How does a binder grip a helical surface where small nonpolar patches lie among acidic and polar side chains? It must cover those patches while giving the polar groups it buries something in exchange for their water. Here the target is a prophage protein and the binder is a nanobody. All structures and outcomes are computed predictions, and real binding may differ.

Target sequence: MRQVPFEVLMHAENALSESEGAYEVLSMWLDSIPESEEFHGEACKVSAIMSLLHKSIGELVKAREAYSEKRA

Starting nanobody: QVQLVESGGGLVQAGGSLRLSCAASGFTISKKAVGWYRQAPGKQRELVAAIIRFNFTMYADFVEGRFTISRGNAKNTVYLQMNSLSVEDTAVYYCATSNSPGTLLRLDYWGQGTQVTVSS

Folding the sequences together gives this model.
Amino acid sequence: MRQVPFEVLMHAENALSESEGAYEVLSMWLDSIPESEEFHGEACKVSAIMSLLHKSIGELVKAREAYSEKRA
Amino acid sequence: QVQLVESGGGLVQAGGSLRLSCAASGFTISKKAVGWYRQAPGKQRELVAAIIRFNFTMYADFVEGRFTISRGNAKNTVYLQMNSLSVEDTAVYYCATSNSPGTLLRLDYWGQGTQVTVSS
Repeated sequence: MRQVPFEVLMHAENALSESEGAYEVLSMWLDSIPESEEFHGEACKVSAIMSLLHKSIGELVKAREAYSEKRA
Repeated sequence: QVQLVESGGGLVQAGGSLRLSCAASGFTISKKAVGWYRQAPGKQRELVAAIIRFNFTMYADFVEGRFTISRGNAKNTVYLQMNSLSVEDTAVYYCATSNSPGTLLRLDYWGQGTQVTVSS
């Protein structure tokens, strides 16, 4: 049985932290966009990135939980 | 007082449908990020669906087109239409929202939950 090194968890935790920070910045950007046809395209692009990043954050959380459960 | 109240849960046969409602009082939910979460016994709470500013939506992979999140016209309510239900969808369903309109990472307000039970 392969044992997953602790530094792998540390890298995942760092990626998670940076990704959550990026998501929050995108959230603030989305909040700043006016509700008008002129800016709808910008809102769509920001939302699309947020959706992809939210999914990636979810996978990192699952990885952290799987690591912790395996070592409990 | 800021409150979220879920309703619409119940017992339904596999393959059936339910429509959950998340009614907000004490604040306007129409531009807020709202998420539906579920928690089965012994499991962690997990995202089901979310709707954010401009009504963009996000869904968990396990939803696979079966559920639809939407906002109610002028009713300060967010809905989750659940179709093709299976036993694995049995859980308490919660809605939650943030002070920040675009974020789903920090959810400040949670409802009390509504039970969905799917029998085979």

Residues are numbered sequentially along each chain, not by an antibody scheme. The nanobody makes contact mainly through its CDR2 and CDR3 loops. Each trial mutates the template, the best nanobody so far, and is compared with it.

## Trial 1: Charge reversal

Q: Arg53 in CDR2 hydrogen-bonds to the target backbone at Leu30, Asp31 and Ile33, lies against the first two, and forms a salt bridge with Glu35. What follows from Arg53 to Glu?

A: The variant ranks far lower, with no reliable pose. Glutamate cannot donate those hydrogen bonds, and the target's nearby acids probably repel it.

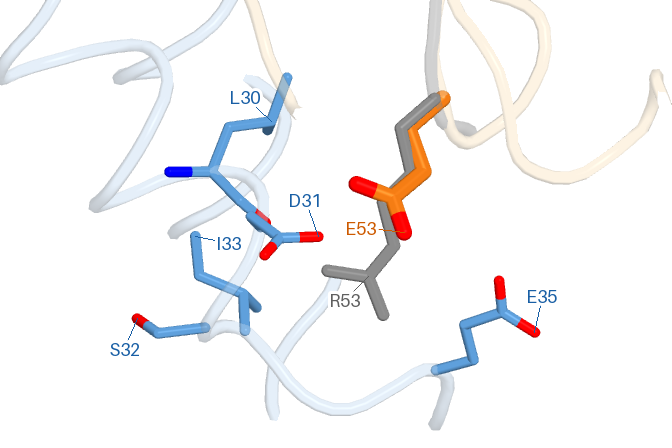
Arg53 to Glu, overlaid on the earlier pose, with the old side chain gray, the new orange, and target Leu30, Asp31, Ile33 and Glu35 blue. Throughout, dashed lines are the polar contacts of just the one model drawn; a bond that most other predictions lack is treated as absent in the text.

## Trial 2: An added hydroxyl

Q: Phe56 in CDR2 rests on target Ala43, Cys44 and Ser47. What does Phe56 to Tyr do?

A: It is predicted to diminish binding, and the pose becomes uncertain. This largely nonpolar patch may accommodate a hydroxyl poorly.

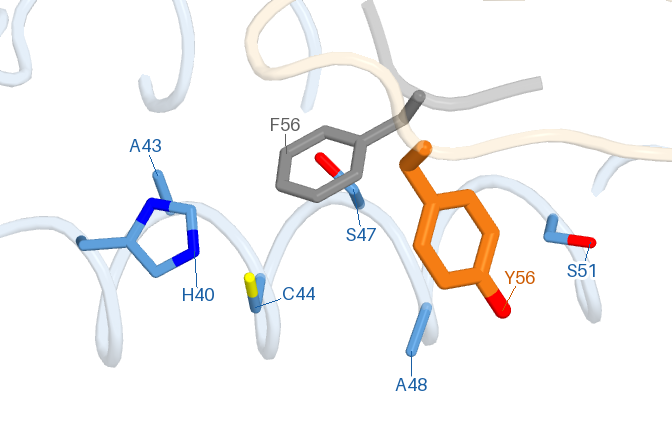
Phe56 to Tyr beside target His40, Ala43, Cys44 and Ser47.

## Trial 3: One methyl fewer

Q: Thr103 in CDR3 hydrogen-bonds through its backbone to target Ser27. How does Thr103 to Ser fare?

A: The modelled interface improves, and Ser103 enters the template. It keeps the backbone bond and adds a hydrogen bond to target Glu24, perhaps because its hydroxyl turns more freely without the neighbouring methyl.

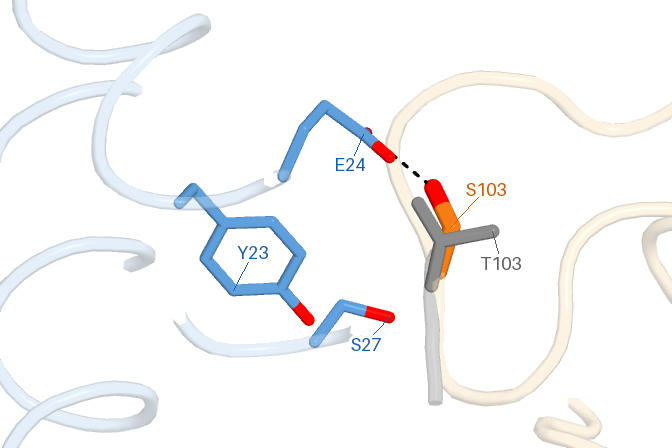
Thr103 to Ser with target Tyr23, Glu24 and Ser27.

## Trial 4: Ring to chain

Q: Phe54 in CDR2 touches target Leu30, Ile33, Pro34, Glu35 and Ala43. What about Phe54 to Met?

A: This is expected to be a much weaker binder, and it cannot be placed confidently. In this template, a flexible chain seems unable to stand in for the ring's broad packing.

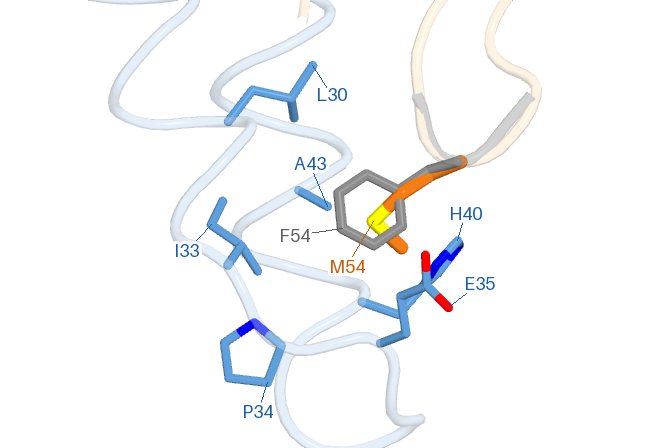
Phe54 to Met, overlaid on the earlier pose, among target Leu30, Ile33, Pro34, Glu35 and Ala43.

## Trial 5: An amide at 54

Q: Against that same patch of target loop and helix, what does Phe54 to Asn bring?

A: It ranks far lower and yields no dependable pose. A short, polar amide is probably a poor cover for nonpolar surface.

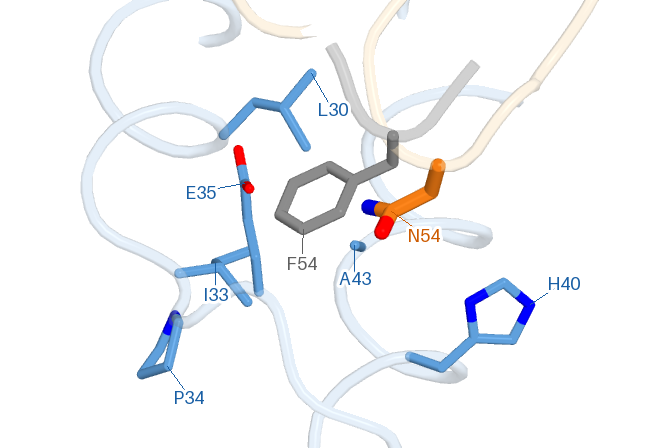
Phe54 to Asn near target Leu30, Ile33, Pro34 and Ala43.

## Trial 6: Basic side chains

Q: Arg53 holds the target backbone, while Leu105 in CDR3 lies against target Glu20, Tyr23, Glu24 and Ile57. What if we combine Arg53 to Lys with Leu105 to Arg?

A: The pair is predicted to be very damaging, leaving no trustworthy pose. Lysine may miss arginine's spread of hydrogen bonds, and Arg105 may disturb nonpolar packing, but their effects cannot be separated.

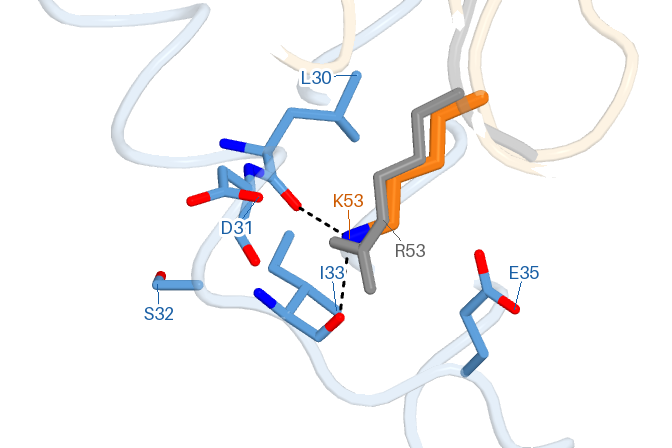
Arg53 to Lys with target Leu30, Asp31, Ile33 and Glu35.

## Trial 7: Smaller side chains

Q: Met58 in CDR2 contacts target Met50, Ser51 and His54, and Ser103 bonds to target Glu24 and Ser27. What comes of Met58 to Thr with Ser103 to Ala?

A: The modelled interface deteriorates sharply, and the placement is uncertain. Threonine has less reach and alanine has no hydroxyl, so either or both could be responsible.

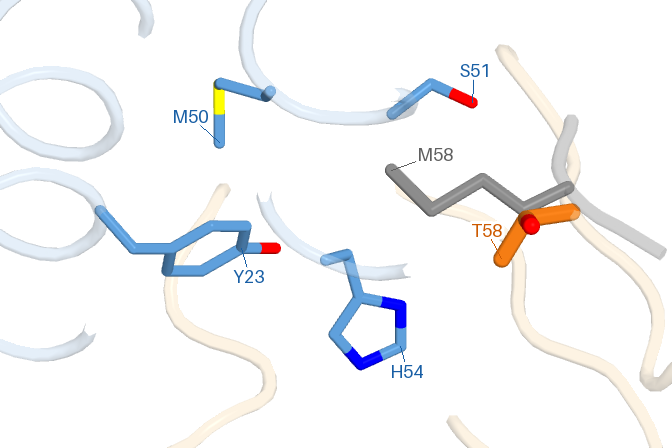
Met58 to Thr beside target Tyr23, Met50, Ser51 and His54.

## Trial 8: Branching at 54

Q: Phe54 spans the target surface between Leu30 and Ala43. How does Phe54 to Ile compare?

A: It ranks far lower, without a reliable pose. Isoleucine is nonpolar too, but branching beside the backbone may give it an unsuitable shape.

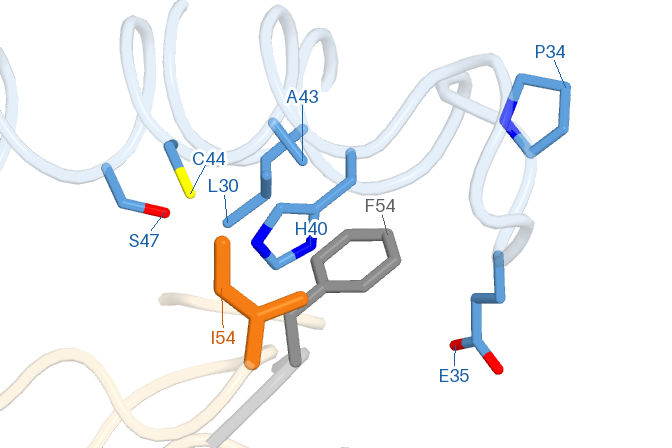
Phe54 to Ile near target Leu30, Pro34, Glu35 and Ala43.

## Trial 9: Hydrocarbon at 53

Q: Besides making polar bonds, Arg53 leans on target Leu30 and Asp31. What happens with Arg53 to Leu?

A: Predicted binding is greatly diminished, and no convincing pose emerges. Leucine offers only packing, which suggests that arginine's hydrogen bonds or charge matter.

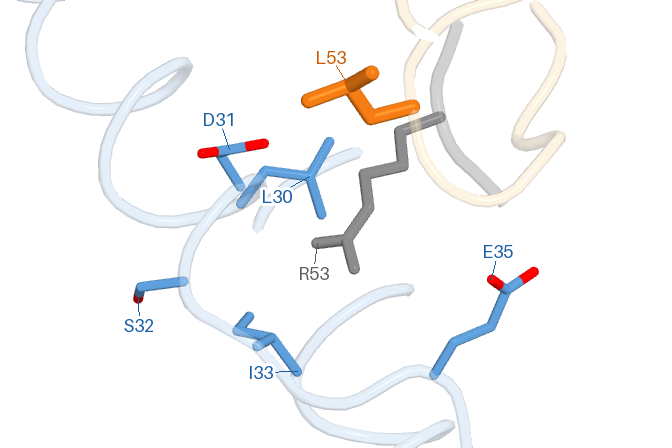
Arg53 to Leu with target Leu30, Asp31, Ile33 and Glu35.

## Trial 10: Leucine at 54

Q: Phe54 still meets the target loop from Ile33 to Glu35. What about Phe54 to Leu, which branches farther out than isoleucine?

A: This too is expected to be a much weaker binder, with its pose unresolved. Leucine may lack the reach this patch needs.

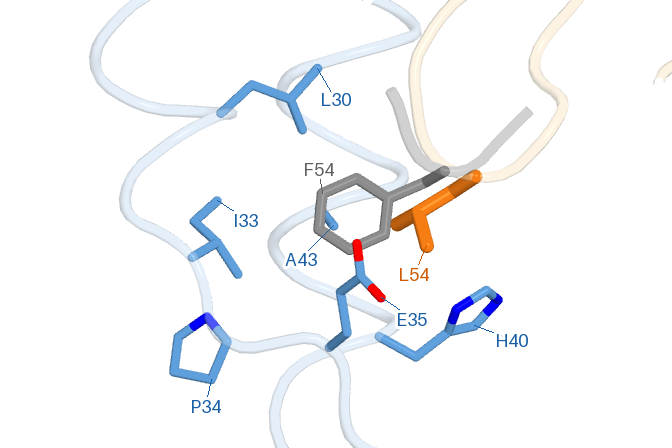
Phe54 to Leu among target Leu30, Ile33, Pro34, Glu35 and Ala43.

## Trial 11: A side chain at 102

Q: Gly102 in CDR3 only grazes target Tyr23, Ser27 and Met50. What does Gly102 to Ser do?

A: It is predicted to boost binding and joins the template. Ser102 fits against target Ser27 and Leu30 and hydrogen-bonds to Asp31, probably filling a gap and steadying the loop.

Elsewhere, binder Gln44 gains a hydrogen bond to target Glu65, as does the binder's Leu104 backbone to target Tyr23. Binder Lys31 loses its salt bridge to target Glu35, and binder Ile52 and Arg53 stop packing against target Leu30.

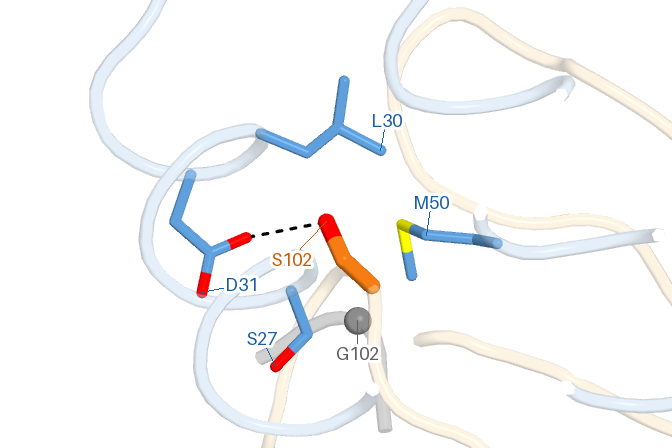
Gly102 to Ser with target Ser27, Leu30, Asp31 and Met50.

## Trial 12: A CDR2 pair

Q: Phe56 now covers target His40, Ala43, Cys44 and Ser47, while binder Tyr59 makes no consistent contact. What follows from Phe56 to Met with Tyr59 to Glu?

A: The pair is predicted to be tolerated, ranking about level, so the template stays. Met56 keeps these contacts except His40, Glu59 brushes target Lys55, and binder Ile52 regains target Leu30. Nonpolar bulk may matter more at 56 than aromaticity.

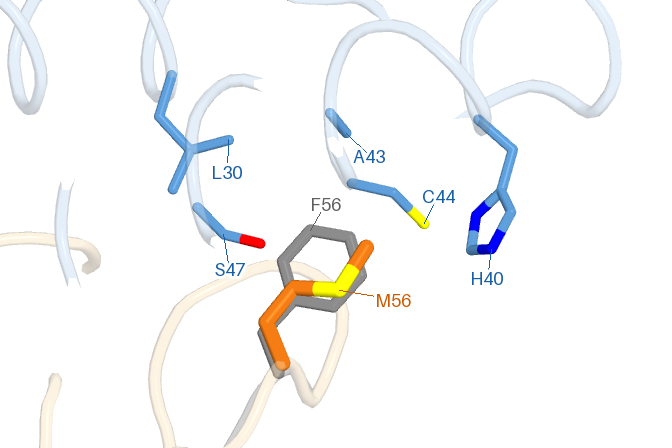
Phe56 to Met beside target His40, Ala43, Cys44 and Ser47.

## Trial 13: Nonpolar exchanges

Q: Phe54 retains its patch from target Leu30 to Ala43, and Leu104 in CDR3 bonds through its backbone to target Tyr23. What about Phe54 to Met with Leu104 to Ile?

A: The variant ranks higher, and both mutations enter the template. Met54 touches target Ile33, Glu35 and Ala43, while Ile104 keeps the backbone bond and adds packing against target His54. Binder Arg53 loses its bond to the target's Asp31 backbone and its salt bridge to Glu35.

Met54 ranks far lower in trial 4, so context appears to matter. Ser102, Ile104 or both may anchor CDR3 well enough to make the ring dispensable, but neither new mutation can be credited alone.

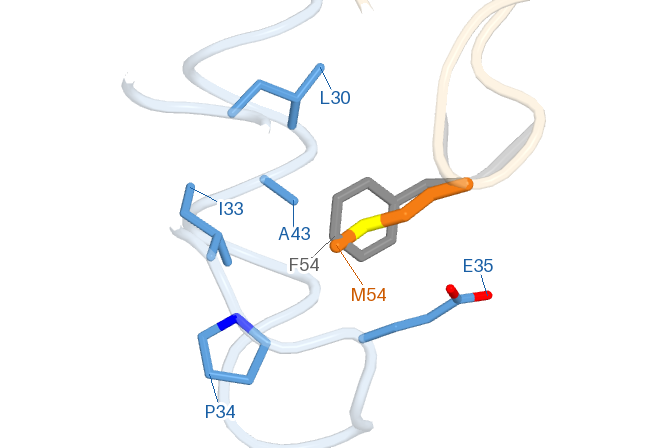
Phe54 to Met among target Leu30, Ile33, Pro34, Glu35 and Ala43.

## Trial 14: Glycine at 102

Q: Ser102 touches target Ser27 and Leu30 and bonds to Asp31. What does Ser102 to Gly do in this template?

A: The modelled interface deteriorates greatly. Glycine only skims the target, and binder Ile104 loses its bond to target Tyr23. Binder Leu47, Arg53 and Met58 gain packing against target His54, Leu30 and Met50 respectively, apparently without compensating. Serine likely both grips the target and positions its own loop.

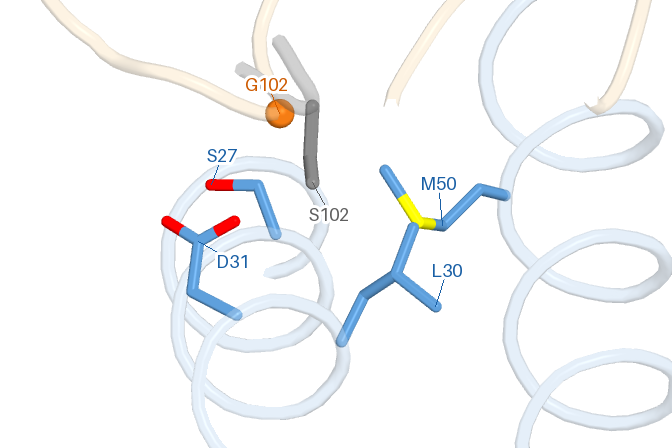
Ser102 to Gly with target Ser27, Leu30, Asp31 and Met50.

## Trial 15: Imidazole and amide

Q: Met58 now lies along target Ser51, His54 and Lys55, and Ser102 bonds to target Asp31. How does Met58 to His with Ser102 to Asn fare?

A: The combination is predicted to be severely damaging, with no credible pose. Either side chain might fit poorly, and this trial cannot tell us which.

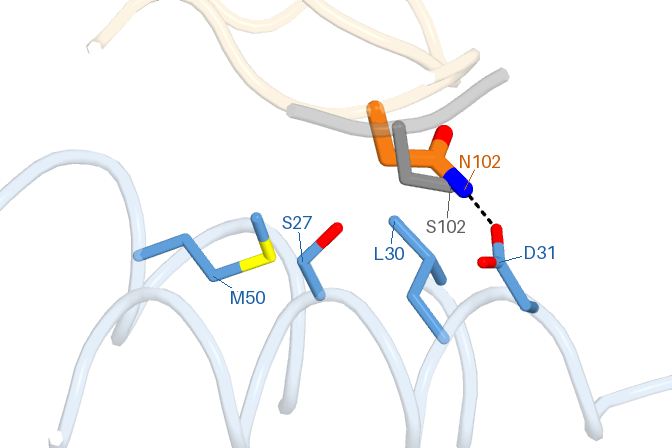
Ser102 to Asn near target Ser27, Leu30, Asp31 and Met50.

## Trial 16: An amide at 56

Q: Phe56 sits on the target helix at His40, Ala43, Cys44 and Ser47. What results from Phe56 to Asn?

A: It ranks far lower. Asn56 hydrogen-bonds to target Ser47 and the Ala43 backbone, but packs only against Ser47. Binder Arg53 regains its salt bridge to target Glu35, while binder Pro101 loses target Asp31. The new polar bonds probably cannot repay the lost nonpolar cover.

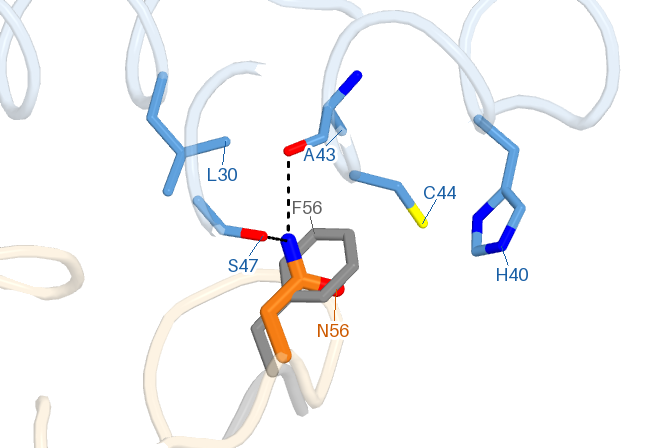
Phe56 to Asn beside target His40, Ala43, Cys44 and Ser47.

## Trial 17: A ring at 105

Q: Leu105 nestles among target Glu20, Tyr23, Glu24 and Ile57. What does Leu105 to Tyr bring?

A: The result is expected to be a weaker binder. Tyr105 hydrogen-bonds to target His54 but gives up Glu24. Some packing is gained elsewhere, yet binder Phe56 loses target His40, binder Met58 loses target Ser51, and framework Asp61 loses its salt bridge to target Lys55. The larger ring may shift the whole nanobody.

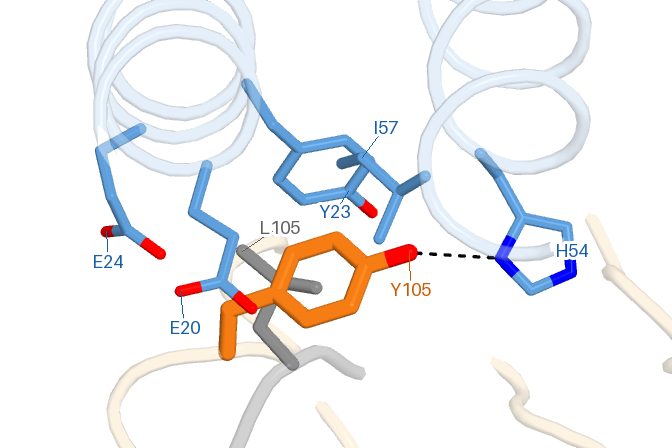
Leu105 to Tyr with target Glu20, Tyr23, Glu24, His54 and Ile57.

## Trial 18: An amide at 102

Q: Ser102 meets target Ser27, Leu30 and Asp31. What does Ser102 to Asn do by itself?

A: It is predicted to diminish binding greatly. Asn102 retains the packing and makes backbone-mediated hydrogen bonds with target Tyr23 and Ser27, but lacks the bond to Asp31. Serine's size and particular partner seem important, and this mutation could suffice to explain trial 15.

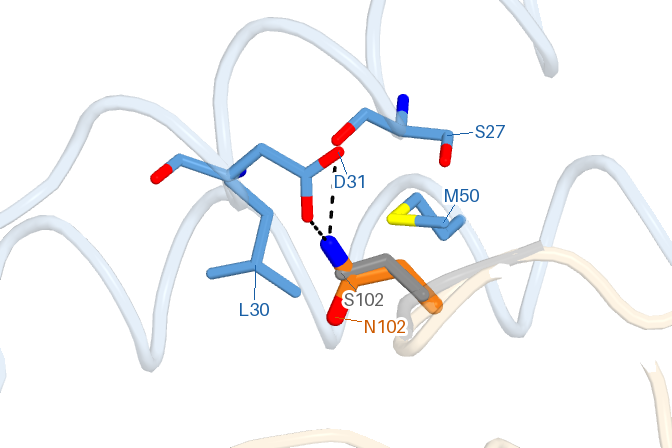
Ser102 to Asn with target Ser27, Leu30, Asp31 and Met50.

## What the target wants

The best design comes from trial 13 and ranks far higher than the start. It carries Phe54 to Met, Gly102 to Ser, Thr103 to Ser and Leu104 to Ile.

Final nanobody: QVQLVESGGGLVQAGGSLRLSCAASGFTISKKAVGWYRQAPGKQRELVAAIIRMNFTMYADFVEGRFTISRGNAKNTVYLQMNSLSVEDTAVYYCATSNSPSSILRLDYWGQGTQVTVSS

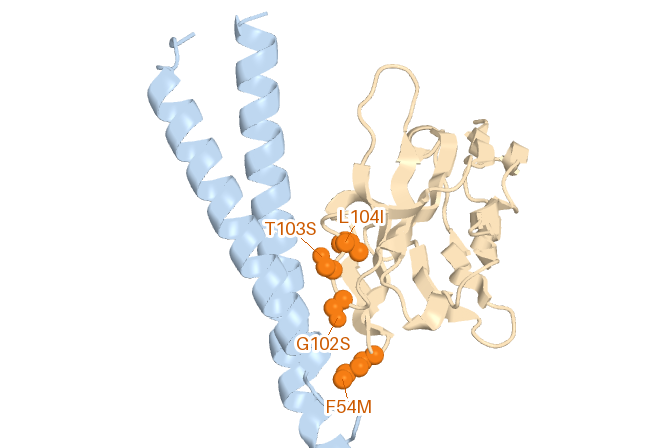
The final complex, with the target pale blue, the binder pale orange, and side chains that differ from the start as orange spheres.

In CDR3, the predictions favor small hydroxyl side chains facing the target's acids: Ser102 for Asp31 and Ser103 for Glu24. Beside them they favor aliphatic packing, with Ile104 against target His54 and Leu105 against target Tyr23 and Ile57.

In CDR2, they favor Arg53 bonding to the target backbone and a large nonpolar residue at 56 over target Ala43 and Cys44. Position 54 suits phenylalanine, or methioninine's slimmer chain when Ser102 and Ile104 are present. Binder Met58 and Asp61 meet the region around target Lys55, though neither is tested alone.

The predictions argue against acidic or aliphatic residues at 53, short or branched ones at 54, polar groups at 56, glycine or asparagine at 102, and tyrosine at 105. On this surface, they favor a new hydrogen bond when it leaves the main packing and polar partners in place.